The starting design was a 120-residue nanobody (VHH) set against a MaoC-like domain-containing protein from Actinomycetota.

Target sequence: MSSEISVGDELFATTVEIDRTMLVAYAGASGDHNPIHYNDAAASAAGLPGVLAHGMLTMGLAATALAQWADDPHLVTEVSTRFSRPVVVPGDGVATLDIVGVAGEVTDEAIRVDLKVTCEGKGVLTRARALVEKA

Starting nanobody: EVQLVESGGGLVQPGGSLTLSCAASGFISGILVTAWYRQAPGKKRELVAGVDRSGSTFYMDSVKGRFTISRDNAKNSVYLQMNSLRAEDTAVYYCAAIVELRPFVFFRYWGQGTLVTVSS

The two are predicted to dock like this:
Amino acid sequence: MSSEISVGDELFATTVEIDRTMLVAYAGASGDHNPIHYNDAAASAAGLPGVLAHGMLTMGLAATALAQWADDPHLVTEVSTRFSRPVVVPGDGVATLDIVGVAGEVTDEAIRVDLKVTCEGKGVLTRARALVEKA
Amino acid sequence: EVQLVESGGGLVQPGGSLTLSCAASGFISGILVTAWYRQAPGKKRELVAGVDRSGSTFYMDSVKGRFTISRDNAKNSVYLQMNSLRAEDTAVYYCAAIVELRPFVFFRYWGQGTLVTVSS
């Protein structure tokens, strides 16, 4: 984490891959076992373009990328977002998220980071943000 | 953090069998899913099989009926029994674990890989 950060600075830019294993992990952690997140036939029957990642998993992966930048996951707090677009996860491949963290507010105690999360060039989350405490 | 150590790779004839093991250490209480992936030369790494915390298993279609994943919680280990091996199963096999370190923070950890060669 840089010692000199200004509002508007791009703190990191990275990509994260989501595969079906990640969806299984999230279902177990969250208790959300809706079959649209694991069963292709159920997703098709619901009129969806494919099996979807959970919205909160997408935010969790963005928070994870921020935690890696901060080099301490315990420094990441106050995670929030609105969901705007589903992420389709193919059975034999991955969905790729592009995650960019931008400094939005900087104090002596913390940095508020705006998170831009896109998939195939289209926004997946809106108002995604988190707080990173200064150690 | 989680460390994963694979073992059991080697040279085997077509139609043969091999058992891979993946021993986990470190923050193992946070592991949600352990899975095997494989990567053949010049190809993308692909999911082979996995097992979640509840013991539920899942497999890629190409290995169903030939491969079996199992878990031994006392040894913190996951095994991949590979039967009826074919030349196309030749790859480096990787163990991976998805770990929740805290709410909404998920990391994927990889082992170093173990080579499986199916050849006459």

Every structure and binding outcome here was computed, not measured. Residues are numbered sequentially along each chain, not by an antibody scheme.

The nanobody sat on a largely helical surface. Its Leu32 and Val33 (CDR1), Phe58 (CDR2) and Ile98 (CDR3) covered the target helix bearing Thr21 through Ala29. Framework Tyr37 hydrogen-bonded to target Asp19 and Thr21, and CDR3 Arg108 formed a salt bridge with the same aspartate. Elsewhere in CDR3, Arg102 lay against target Pro73, Phe104 against Met56, Val105 against Thr64, and Phe107 against Thr64 and Gln68. Binder Phe106 met target Tyr26 and Leu57, with a backbone hydrogen bond to Thr64.

## Variant 1

The variant with arginine in place of Glu100, glutamine in place of Leu101 and histidine in place of Phe106 behaved as a compromised binder in the prediction. The first two CDR3 positions had only grazed target Ala29 and Pro73, so the more polar ring at 106 was the likeliest cause. No reliable pose emerged to check this, and the starting design remained the parent sequence.

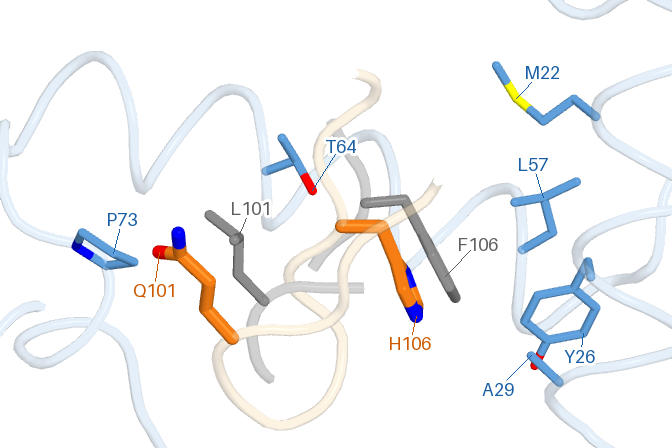
Histidine in place of Phe106 and glutamine in place of Leu101, with old side chains gray, new ones orange, and target residues including Tyr26, Leu57 and Pro73 blue. Here and below, any dashes link polar atoms that lie close in one sampled model; the discussion ignores those that don't recur across predictions.

## Variant 2

According to the prediction, glycine in place of Arg102, serine in place of Phe106 and glycine in place of Arg108 made the binder worse at holding the target. Its placement was uncertain. The mutations removed side chains that had met target Pro73, Tyr26, Leu57 and Asp19, and the glycines may also have loosened CDR3.

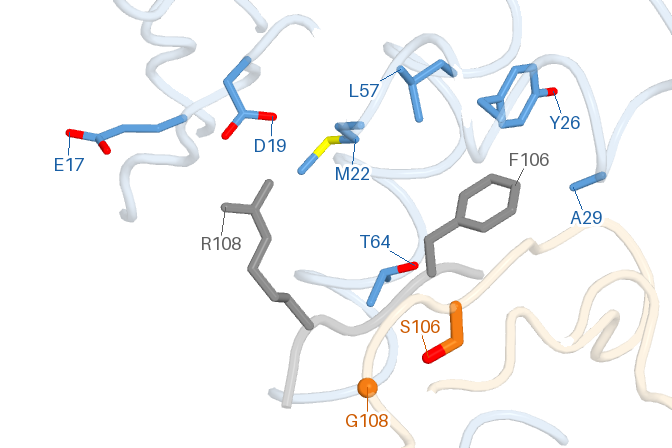
Serine in place of Phe106 and glycine in place of Arg108, with target Asp19, Tyr26 and Leu57.

## Variant 3

The mutant with threonine in place of Asp52, valine in place of Ile98 and phenylalanine in place of Val105 looked like an improvement in the model. Position 52 in CDR2 still only brushed target Val24, while Val98 kept target Met22 and Ala25 but lost Thr21. Where Val105 had met only target Thr64, the new ring also covered Ala63, Ala67 and Val76, and neighboring Phe104 gained target Met59, Gly60 and Val79. Fuller coverage of this nonpolar patch probably helped, though no mutation was tested alone. This became the parent sequence.

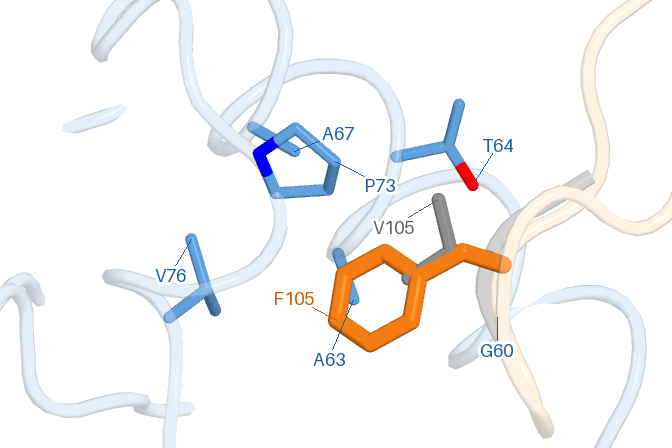
Phenylalanine in place of Val105, with target Ala63, Thr64, Ala67 and Val76.

## Variant 4

For serine in place of Phe104 and glutamine in place of Phe106, the predicted change in binding was a large decrease. In the parent sequence, Phe104 had rested on target Met56, Met59, Gly60, Ala63 and Val79, and Phe106 on Tyr26, Ala29 and Leu57. Polar side chains presumably suited these greasy surfaces poorly, and the model found no convincing fit.

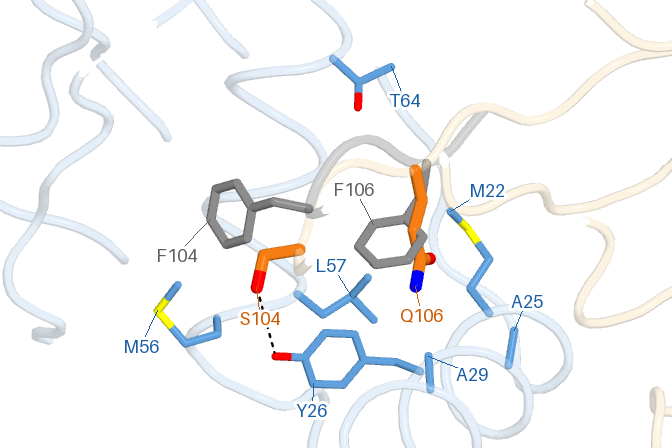
Glutamine in place of Phe106 and serine in place of Phe104, with target Tyr26, Met56 and Leu57.

## Variant 5

With threonine in place of Phe58, tyrosine in place of Val98 and histidine in place of Phe106, the nanobody was predicted to bind far more loosely. Phe58 had leaned on target Val24, and Val98 on Met22 and Ala25. Tyrosine may have crowded that helix while histidine weakened the packing on target Tyr26 and Leu57, but the new contacts could not be established.

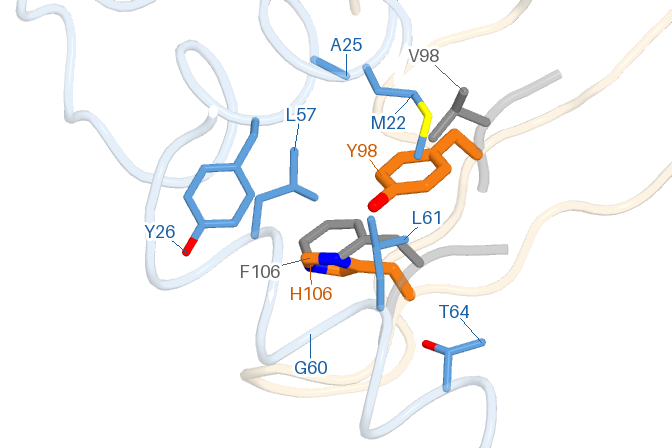
Histidine in place of Phe106 and tyrosine in place of Val98, with target Met22, Ala25, Tyr26 and Leu57.

## Variant 6

Next came histidine in place of Leu32 and tyrosine in place of Phe106. Together they left predicted binding about the same. His32 kept target Ala25 and Ala29, and Tyr106 kept the phenylalanine's packing and backbone hydrogen bond, suggesting room for a hydroxyl there. Binder Leu47 gained target Thr21 as Val33 lost it, and Arg108 gained target Met22. Neither mutation was carried forward.

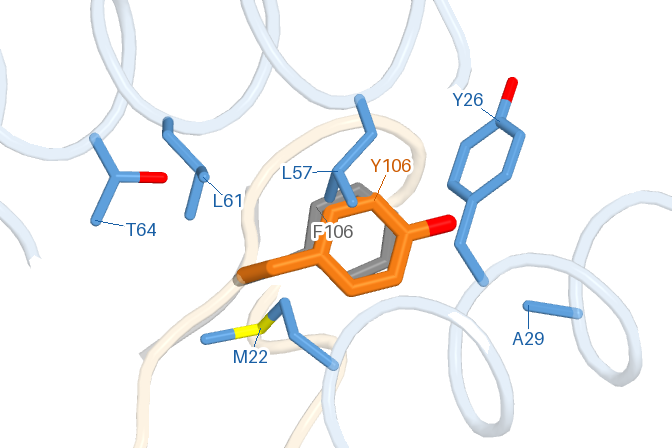
Tyrosine in place of Phe106, with target Tyr26, Ala29, Leu57 and Thr64.

## Variant 7

The variant with asparagine in place of Ala35 and tyrosine in place of Phe104 behaved as a severely compromised binder in the model, with no dependable pose. Ala35 in CDR1 had just reached target Thr21. Asparagine may have been too large there, or the hydroxyl at 104 may have been costly to bury near target Met59 and Val79.

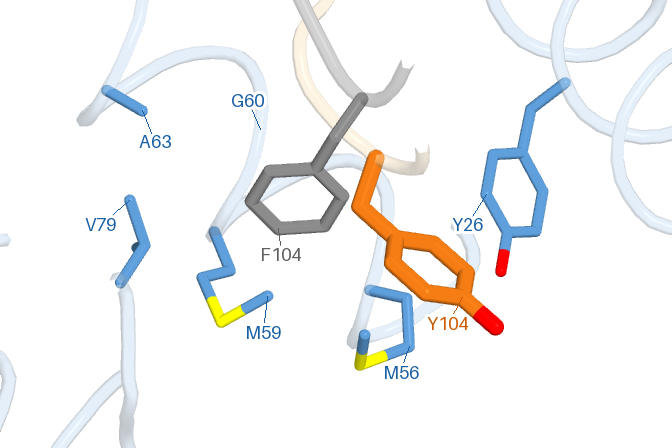
Tyrosine in place of Phe104, with target Met56, Met59, Ala63 and Val79.

## Variant 8

According to the prediction, tyrosine in place of Thr52, valine in place of Phe58 and serine in place of Phe104 made the binder much worse at holding the target. No clear bound arrangement emerged. Both CDR2 positions had faced target Val24 and could have contributed, but losing the ring at 104, as in variant 4, seemed the stronger explanation.

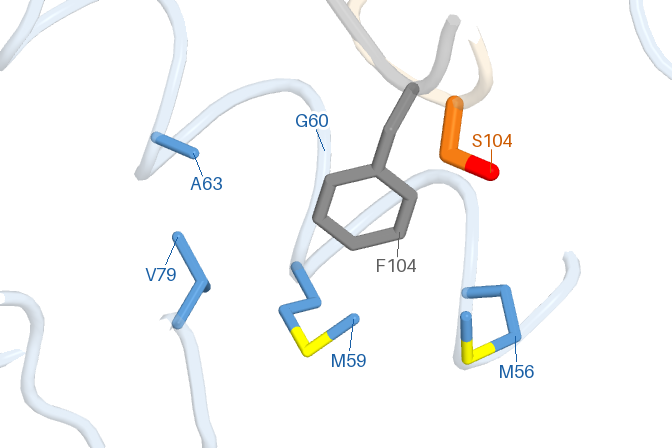
Serine in place of Phe104, with target Met56, Met59, Ala63 and Val79.

## Variant 9

The mutant with histidine in place of Pro103, valine in place of Phe104 and proline in place of Phe105 looked like a long step backward in the prediction, and could not be placed reliably. Pro103 had made no lasting contact, but both rings had covered the target helix around Ala63. Removing them and moving the proline probably cost both packing and loop shape.

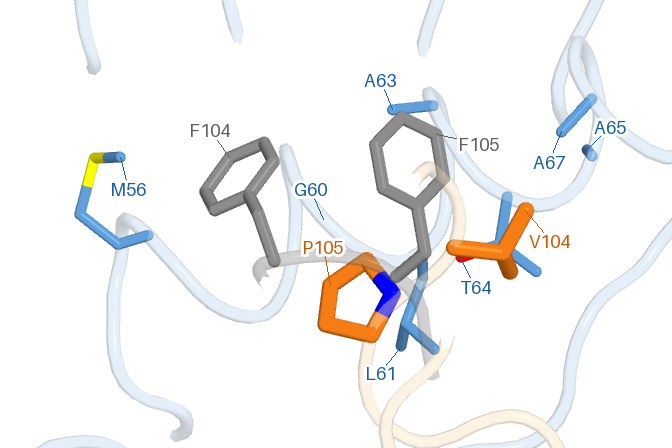
Valine in place of Phe104 and proline in place of Phe105, laid onto the parent sequence's pose, with target Met56, Ala63, Thr64 and Ala67.

## Variant 10

For threonine in place of Val98 and proline in place of Phe105, the computed change in binding was a steep decrease. Threonine resembles valine in shape but brought a hydroxyl to a site facing target Met22 and Ala25. Proline was unlikely to span target Ala63, Ala67 and Val76 as the ring had. Without a trustworthy pose, both explanations remained conjecture.

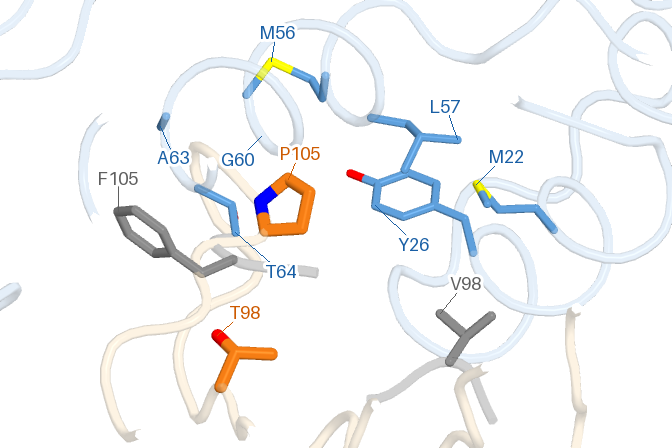
Proline in place of Phe105 and threonine in place of Val98, with target Met22, Ala63 and Thr64.

## Variant 11

With leucine in place of Phe104, valine in place of Phe105 and asparagine in place of Phe106, the nanobody was expected to bind much more loosely, and its position was unresolved. These rings had covered the target from Tyr26 across to Val76 and Val79. Valine at 105 had supported a pose in the starting design, so that reversion alone probably did not explain the result.

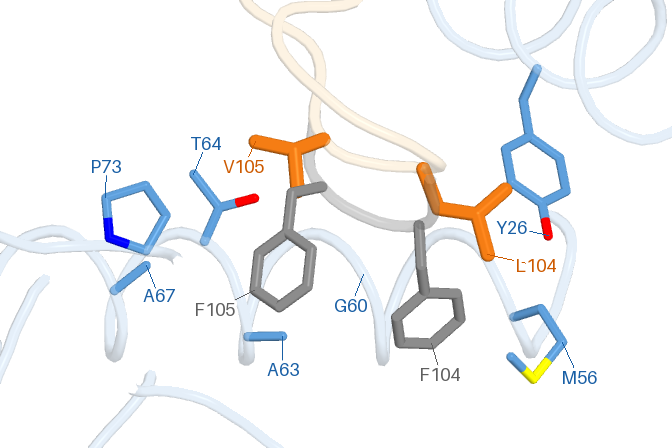
Leucine in place of Phe104 and valine in place of Phe105, with target Met56, Ala63, Thr64 and Ala67.

## Variant 12

This variant carried leucine in place of Val98, tryptophan in place of Phe104 and histidine in place of Phe107. The combination badly hurt predicted binding and left no credible pose. Larger side chains may have fitted poorly against target Ala25 and Ala63, and histidine may not have reproduced Phe107's packing on target Thr64 and Gln68.

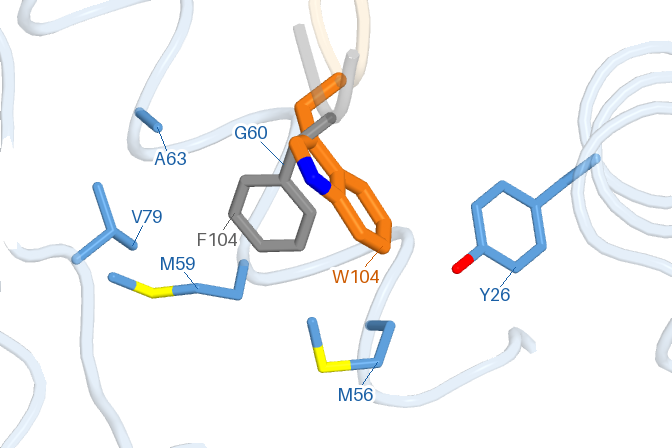
Tryptophan in place of Phe104, with target Met56, Met59, Ala63 and Val79.

## Variant 13

The variant with isoleucine in place of Leu32 and leucine in place of Arg102 behaved, in the model, about like the parent sequence. Ile32 kept target Ala25 but lost Ala29. Leu102 still lay against target Pro73 and His74, without the arginine's hydrogen bonds to the backbone of Pro73 and Val76, while binder Phe105 gained Pro73. Those bonds therefore seemed dispensable. The parent sequence was kept.

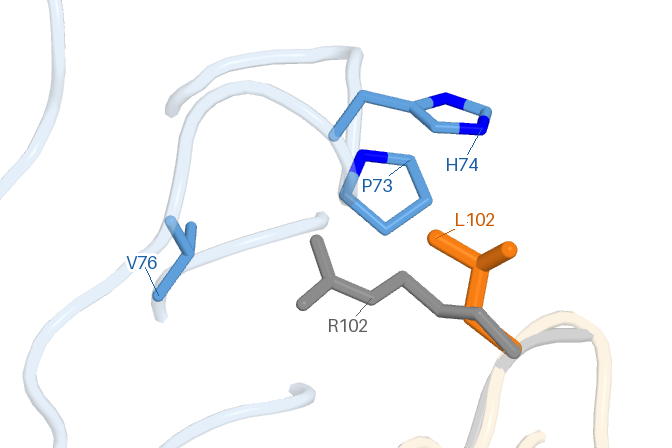
Leucine in place of Arg102, with target Pro73, His74 and Val76.

## Variant 14

According to the prediction, proline in place of Thr57 and leucine in place of Phe106 made the binder better at holding the target. Leu106 kept target Tyr26 and the backbone hydrogen bond to Thr64, trading Ala29 and Leu57 for Met22. Position 57 in CDR2 made no persistent contact before or after. Binder Ala35 gained target Thr21, Leu47 and Phe58 gained target Arg20, and Phe104 lost target Val79. The smaller leucine or a stiffer CDR2 may have let the nanobody settle differently. Both mutations entered the parent sequence.

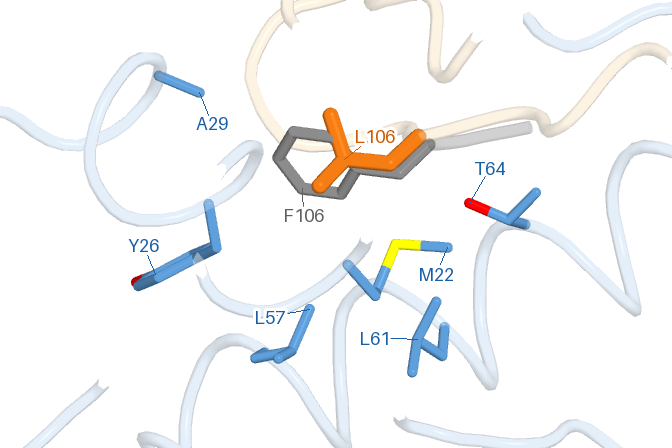
Leucine in place of Phe106, with target Met22, Tyr26, Leu57 and Thr64.

## Variant 15

The mutant with methionine in place of Glu100 and tyrosine in place of Arg102 looked like an improvement in predicted binding. Glutamate had only skimmed target Ala29, whereas methionine packed against it, plausibly a better partner for a methyl group. Tyr102 gave up the arginine's contacts and formed no stable ones of its own. Binder Leu101 gained target Pro73 and Phe104 regained target Ala63 and Val79, while Leu106 lost target Met22. The two effects could not be separated, and both mutations joined the parent sequence.

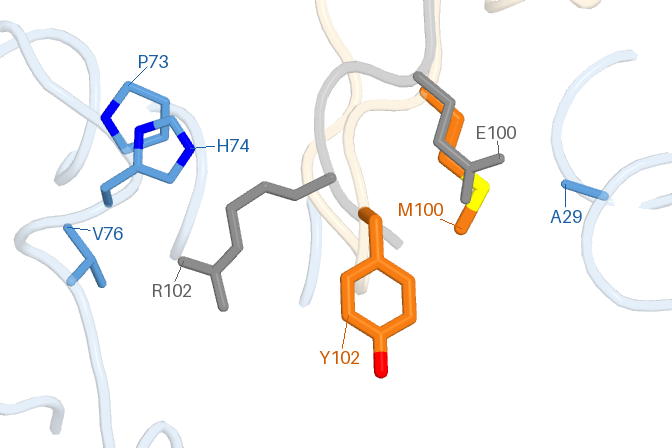
Tyrosine in place of Arg102 and methionine in place of Glu100, with target Ala29, Pro73, His74 and Val76.

## Variant 16

For leucine in place of both Val98 and Arg108, the predicted change in binding was a large decrease. Arg108 had paired with target Asp19 and hydrogen-bonded to the backbone of Glu17, but leucine merely brushed target Met22. Leu98 kept target Met22 and lost Ala25. Binder Val33 also lost target Val24, and both Ala35's packing and Tyr37's hydrogen bond with target Thr21 disappeared. The lost charge pair, a poor fit at 98, or both seemed to have loosened this side of the interface.

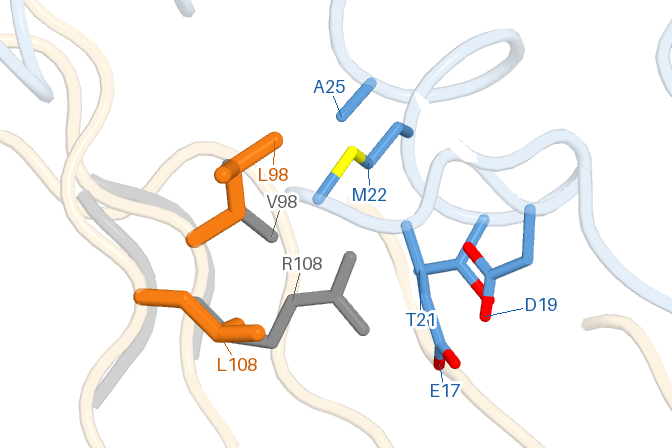
Leucine in place of Val98 and Arg108, with target Glu17, Asp19, Met22 and Ala25.

## Variant 17

With threonine in place of Val98, phenylalanine in place of Leu101 and tyrosine in place of Phe105, the nanobody was predicted to bind far more loosely, with no settled pose. New hydroxyls at 98 and 105 may have been unwelcome near target Met22 and Val76, and the ring at 101 may have crowded target Pro73.

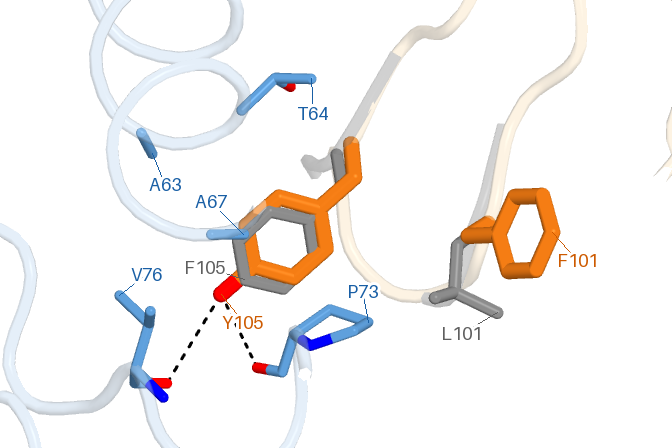
Tyrosine in place of Phe105 and phenylalanine in place of Leu101, with target Ala63, Ala67, Pro73 and Val76.

## Variant 18

Here the mutations were histidine in place of Phe104 and histidine in place of Arg108. They sharply reduced predicted binding and left the placement in doubt. Histidine was probably too polar for the site on target Ala63 and Val79 and, being shorter than arginine and mostly neutral, a poor partner for target Asp19.

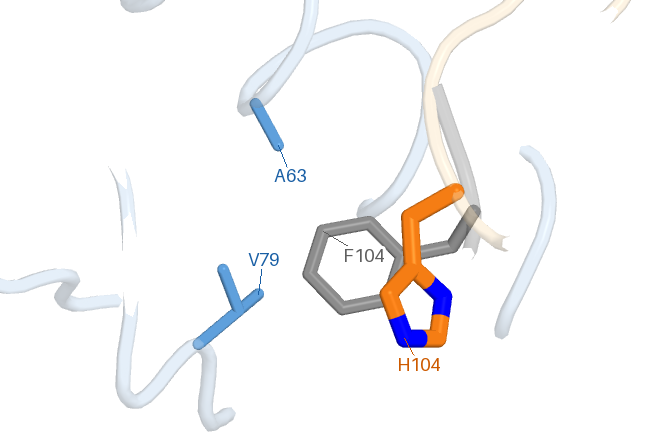
Histidine in place of Phe104, with target Ala63 and Val79.

## The resulting design

Variant 15 was the best overall, with far better predicted binding than the start and a moderately confident interface. It carried Thr52, Pro57, Val98, Met100, Tyr102, Phe105 and Leu106.

Final nanobody: EVQLVESGGGLVQPGGSLTLSCAASGFISGILVTAWYRQAPGKKRELVAGVTRSGSPFYMDSVKGRFTISRDNAKNSVYLQMNSLRAEDTAVYYCAAVVMLYPFFLFRYWGQGTLVTVSS

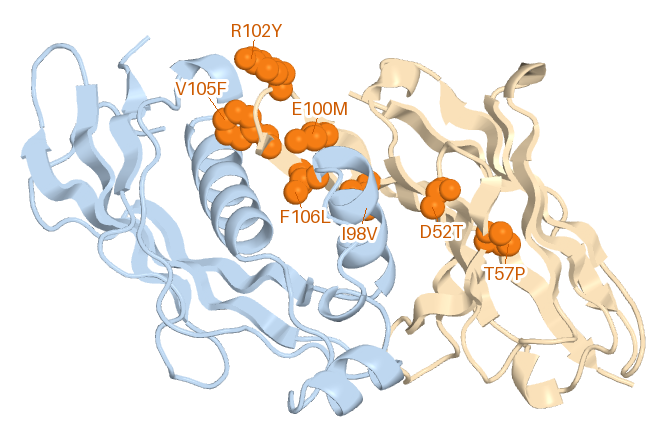
The whole final complex, with the target pale blue, the binder pale orange and side chains that differ from the start as orange spheres.

Because mutations always came in groups, preferences at single positions were inferred. The predictions favored a hydrophobic CDR3, with Phe104 on target Ala63 and Val79, and Phe105 across target Ala63, Thr64, Ala67, Pro73 and Val76. Binder position 106 accepted leucine, phenylalanine or tyrosine, each keeping the backbone hydrogen bond to target Thr64, beside Phe107. Compact Val98 suited target Met22 and Ala25, and nonpolar Met100 suited target Ala29. At the polar edge, the favored designs kept Arg108 and Tyr37 on target Asp19. Binder positions 32 and 102 were more forgiving.

The predictions disfavored every variant that replaced Phe104, even with another aromatic residue, or that replaced Arg108. They also disfavored variants carrying histidine, serine, glutamine or asparagine at 106, proline, tyrosine or a return to valine at 105, and threonine, leucine or tyrosine at 98.